# Editing a nanobody against a HigA2-like helix-turn-helix protein

The starting design was a 122-residue nanobody, modelled with its three CDR loops and part of its framework against the helices of a HigA2-like helix-turn-helix domain-containing protein. Structures and outcomes here were all computed rather than measured, with each effect resting on a prediction model's assessment of the interface.

Target sequence: MSTARATATADQLDPPRSSPDLEVRELEKRTRLMRIITRLIAVSDLGSREIARRAGLPVQKISDLLAGRLEHLGVDELHALRRTLELEAP

Starting nanobody: QVQLQESGGGLVQAGGSLRLSCAASGTISNIFSMGWYRQAPGKERELVAGIFRGGILAYADSVKGRFTISRDNAKNTVYLQMNSLKPEDTAVYYCAVVLIVPGPGPDLKRYWGQGTQVTVSS

Numbering runs sequentially along each chain, with no antibody scheme. The nanobody's F32, F52 and framework lay along the target helix bearing T38 to V43. Its R53 and CDR3 gathered around target L66, while R110 reached the turn at target S44 to L46. Each design was made from the reference, meaning the best design so far, and compared with it.

## The L66 patch and the S48 edge

The first design combined F to L at position 32 with D to Y at position 107. F32 had packed against target T38, I41 and L66, and D107 had hydrogen-bonded to the backbone of target S48. With these edits, the prediction showed looser binding. No reliable pose emerged, and either the lost ring or the lost carboxylate could have been responsible.

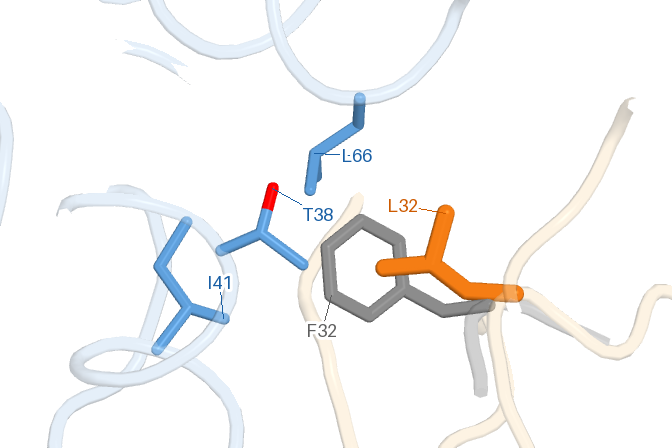
F to L at position 32 near target T38, I41 and L66, overlaid on the earlier pose, with the old side chain gray, the new one orange and target residues blue. The close-ups each come from a single predicted structure, whose polar contacts are dashed; some don't hold up in repeat predictions, and the text doesn't count them.

The next design changed only D to M at position 107, the S48 partner. Introducing methionine lowered predicted binding, and the model could not place the nanobody with confidence. Methionine and tyrosine both lack aspartate's compact, charged hydrogen-bond acceptor, which probably suited that stretch of backbone.

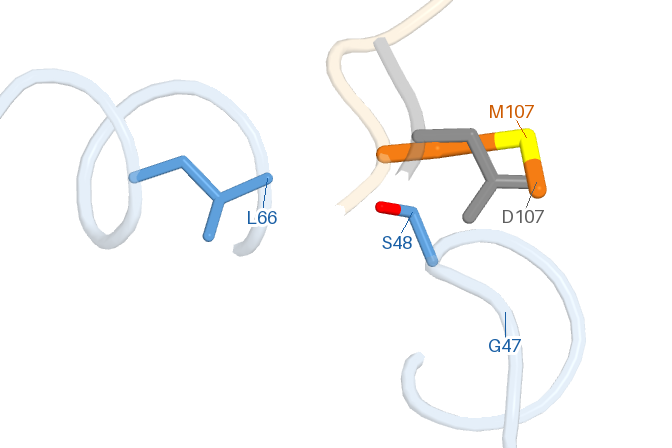
D to M at position 107, overlaid on the earlier pose beside target G47, S48 and L66.

Next door came P to T at position 106. The proline had rested on target S63, with its backbone hydrogen-bonded to S48. The computed effect was favorable, and this design became the reference. T106 kept the backbone bond, hydrogen-bonded to S63 and packed against L66, so a closer fit to that helix probably helped. Elsewhere, nanobody R110 gained contact with target D45, and nanobody Y37 lost its packing on A42.

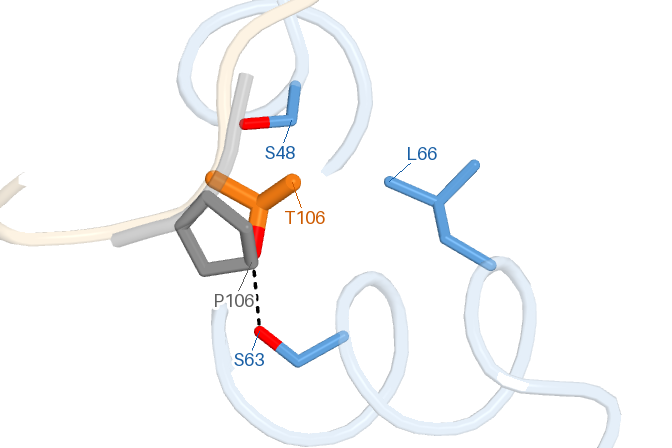
P to T at position 106, with target S48, S63 and L66.

## Around T38 and the turn at S44

One design joined F to Y at position 32, F to M at position 52 and P to L at position 104. F32 had bridged target T38, I41 and L66, F52 had leaned on T38, and P104 had only grazed R49. As a result of these edits, much of the predicted affinity was lost, along with any dependable pose. A hydroxyl in a greasy patch or a missing ring at 52 might explain it, but the edits were not separated.

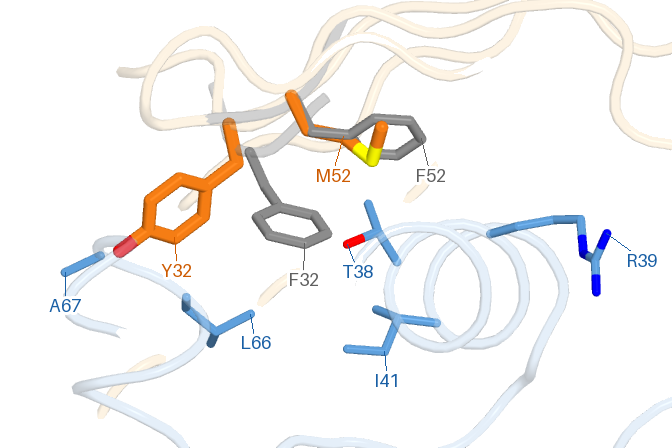
F to Y at position 32 and F to M at position 52, overlaid on the earlier pose near target T38, R39, I41, L66 and A67.

Then came R to F at position 53, where the reference's arginine only brushed target L66 and A67. Predicted binding under this edit was badly impaired, and the pose was uncertain. Such light contacts did not explain so large a drop, although R53 had hydrogen-bonded to the L66 backbone in the starting design, which a phenyl ring cannot do.

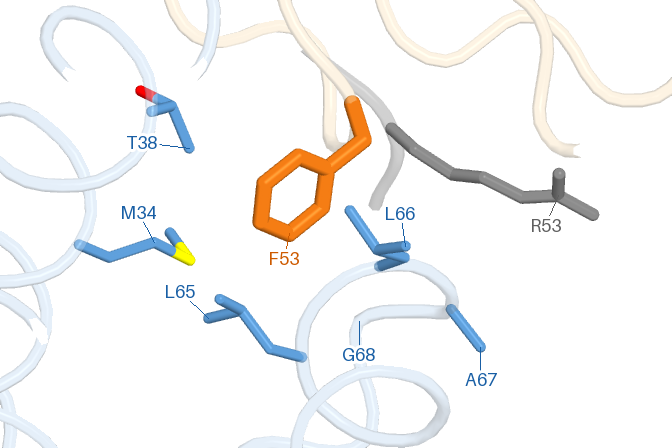
R to F at position 53, with target M34, T38 and L65 to G68.

Another design paired R to K at position 53 with R to G at position 110. R53 had skimmed target L66 and A67, while R110 had hydrogen-bonded to the backbone of I41, S44 and L46 and to the S44 side chain, and packed on S44 and D45. With this pair, predicted binding came out far weaker than for the reference, with no settled pose. Losing the R110 network was a plausible cause, though the lysine could also have contributed.

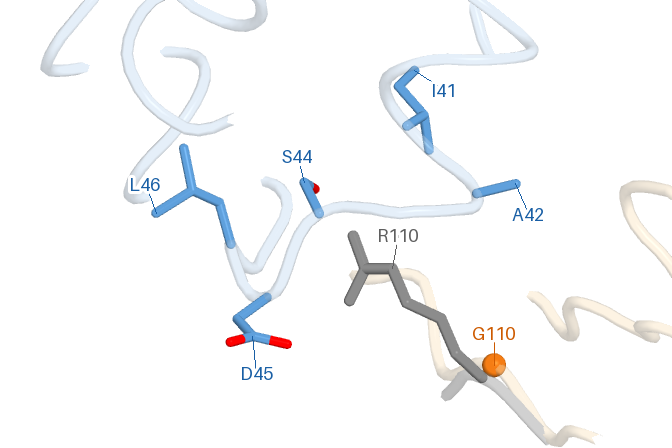
R to G at position 110, overlaid on the earlier pose beside target I41, A42, S44, D45 and L46.

In CDR2, F to T at position 52 came with L to R at position 57. F52 had packed on target T38, and L57 had lain at the fringe of R35. When both went in, the model showed much looser binding and no trustworthy placement. Threonine offers less surface than a ring, and a new arginine might have been repelled by target R35 and R39.

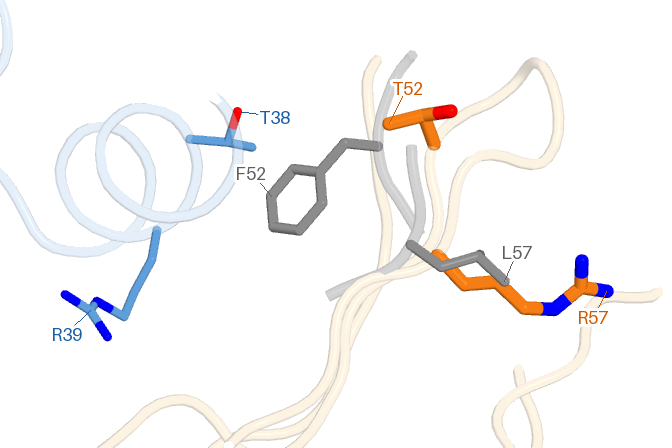
F to T at position 52 and L to R at position 57, overlaid on the earlier pose near target T38 and R39.

Position 32 was then edited alone, F to Q, at the ring that spanned target T38, I41 and L66. Introducing glutamine sharply lowered predicted binding and left the pose in doubt. Together with the designs carrying leucine or tyrosine there, this suggested that the patch preferred a large, wholly nonpolar ring.

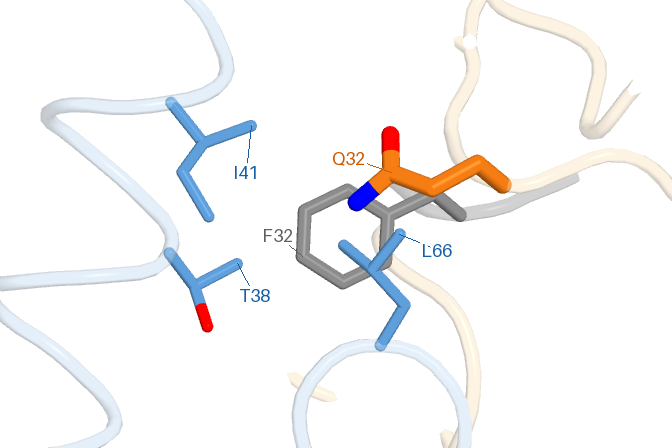
F to Q at position 32, with target T38, I41 and L66.

R to L at position 53 revisited the arginine at the edge of target L66 and A67. The computed effect was strongly unfavorable, without a credible pose. Leucine, phenylalanine and lysine all lack the guanidinium group, so that group may have mattered more than its sparse contacts implied.

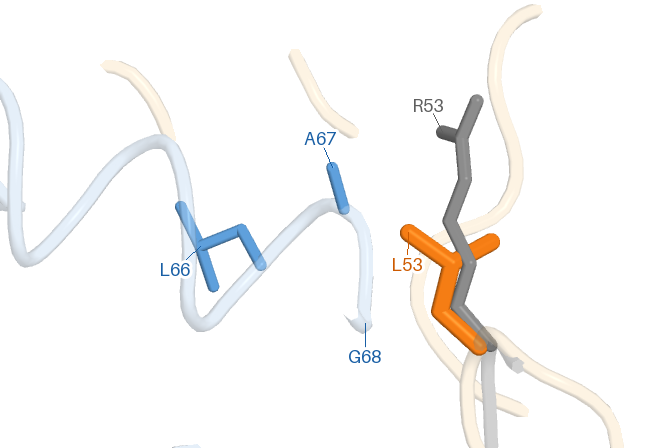
R to L at position 53, overlaid on the earlier pose near target L66, A67 and G68.

R to T at position 110 tested the other arginine alone, the one bonded to the backbone of target I41, S44 and L46. As a result, predicted affinity fell steeply, and no convincing complex formed in the model. Backbone carbonyls at the end of a helix welcome a positive hydrogen-bond donor, and neither threonine nor glycine was likely to reach them.

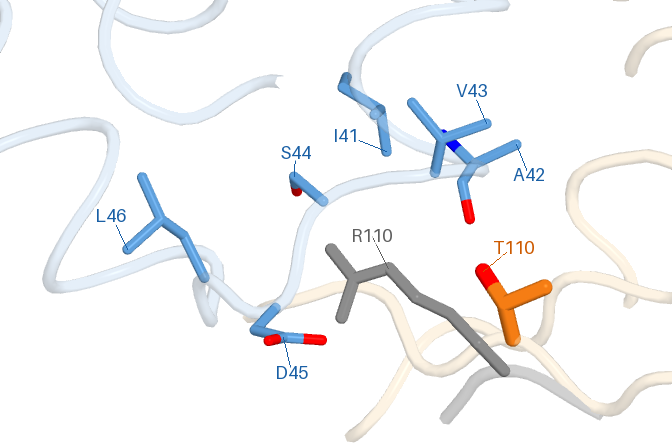
R to T at position 110, overlaid on the earlier pose beside target I41 to L46.

## The faces at A42 and S63

The following design brought together S to F at position 29, V to I at position 98 and T to L at position 106. S29 had made no lasting target contact, V98 had packed on target A42, and T106 had engaged S48, S63 and L66. Predicted binding under these edits was greatly improved, and all three passed into the new reference.

F29 still had no steady contact, and I98 stayed on A42. L106 made backbone hydrogen bonds to S48 and S63 and packed across S63, L66 and A67. The nanobody's F32 and F52 gained packing on A42, and R53 bonded to the target L65 backbone, while R110 lost its packing on S44. Fuller nonpolar coverage seemed a likely reason, but no single edit could take the credit.

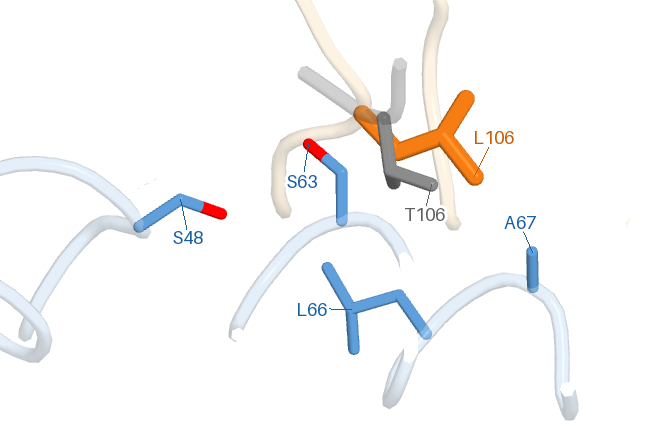
T to L at position 106, with target S48, S63, L66 and A67.

Next were F to G at position 52, I to L at position 98 and D to S at position 107. F52 had by then covered target T38, R39 and A42, I98 had touched A42, and D107 had bonded to the backbone and side chain of S48. With this set, predicted binding came out far below the reference, and the pose was unreliable. Both F52 and D107 had been replaced in earlier weaker designs, so leucine's own effect remained unknown.

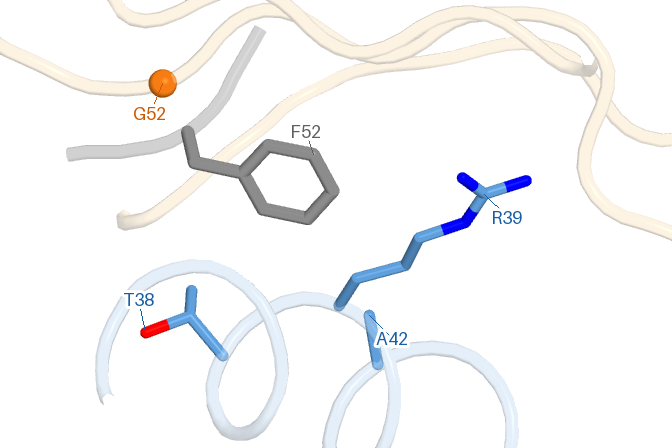
F to G at position 52, overlaid on the earlier pose near target T38, R39 and A42.

Another set comprised I to R at position 56, I to V at position 98 and G to R at position 105. I56 had packed on target R35 and I98 on A42, while G105 had just grazed S63. Once these were introduced, the prediction showed far looser binding and no firm pose. Valine had served at 98 before, so suspicion fell on the arginines, added near a surface already carrying R35, R39 and R49.

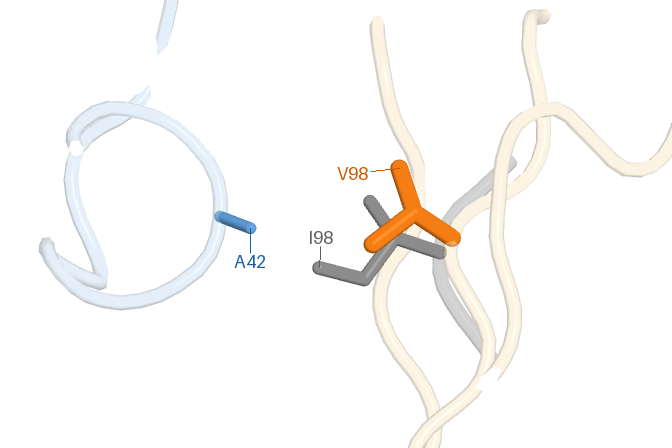
I to V at position 98, overlaid on the earlier pose beside target A42.

R to Y at position 110 replaced the side chain that bonded to the target's I41 and L46 backbone and to S44, and lay against D45. Introducing tyrosine greatly lowered predicted binding, leaving no confident placement. Length alone was apparently not enough, since tyrosine, like threonine and glycine, lacks arginine's charge and its spread of donors.

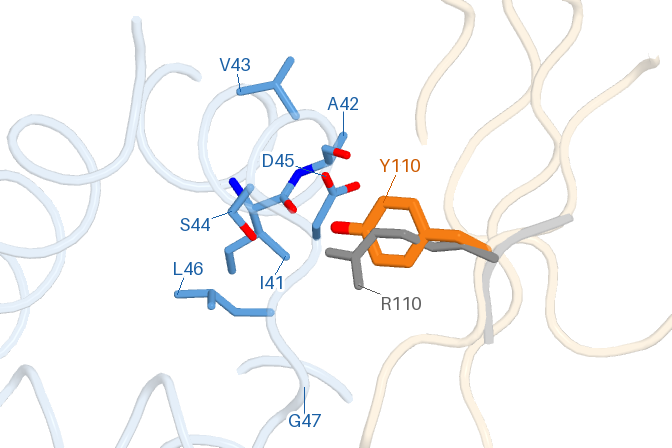
R to Y at position 110, overlaid on the earlier pose beside target I41 to G47.

## The rim at R39 and V59

A to D at position 58 was paired with G to V at position 105. A58 had no persistent target contact, and G105 had only skimmed target S63. The computed effect was favorable, and the pair entered the reference. D58 packed against target R39 and formed a salt bridge with it, V105 packed on V59 and S63, and R110 gained a bond to the A42 backbone. Either the charge pair or the added nonpolar contact could have helped.

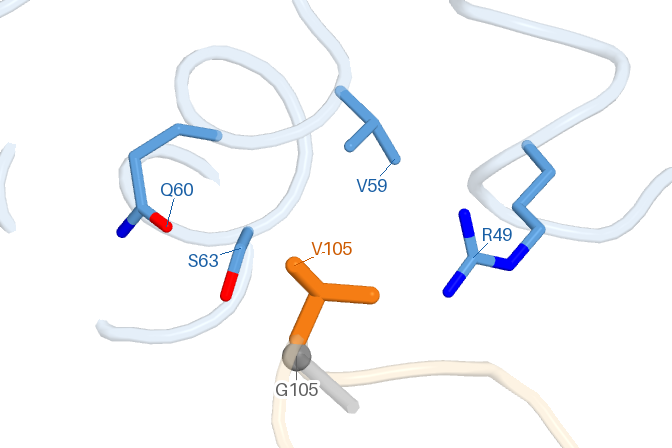
G to V at position 105, with target R49, V59, Q60 and S63.

D to A at position 58 then removed the partner of target R39 while keeping V105. As a result, predicted affinity was neither clearly gained nor lost, and the reference kept D58. A58 made only glancing contact with R39. The salt bridge therefore seemed to add little, which pointed to V105 as the main source of the previous gain.

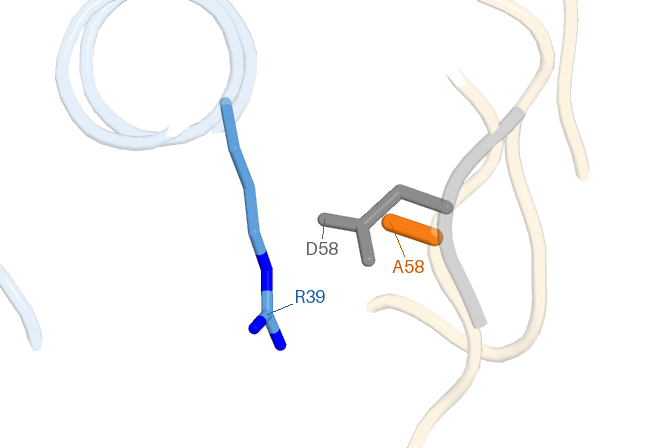
D to A at position 58, with target R39.

## What this target wants

The best design carried F29, D58, I98, V105 and L106. It had a confidently modelled interface and was predicted to bind far better than the start.

Final nanobody: QVQLQESGGGLVQAGGSLRLSCAASGTIFNIFSMGWYRQAPGKERELVAGIFRGGILDYADSVKGRFTISRDNAKNTVYLQMNSLKPEDTAVYYCAVILIVPGPVLDLKRYWGQGTQVTVSS

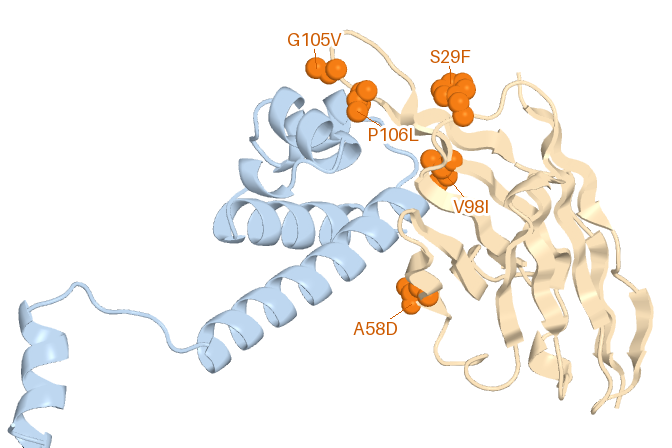
The whole final complex, with the target pale blue, the nanobody pale orange and side chains that differ from the start as orange spheres.

The predictions favored phenylalanine at nanobody position 32 over target T38, I41, A42 and L66, and probably at 52, though that ring was never edited alone. They favored arginine at 53 and 110 and aspartate at 107, all bonded to target backbone in the best design. The room for improvement appeared to lie in CDR3, with small to medium nonpolar side chains at 105 and 106 covering target V59, S63, L66 and A67, and perhaps isoleucine at 98 against A42. Aspartate at 58 looked optional, and the role of F29 was unexplained.

By the same predictions, a binder should avoid polar groups at 32, smaller side chains at 52 and substitutes for R53, D107 or R110. More tentatively, it should avoid extra positive charge near the target's arginines.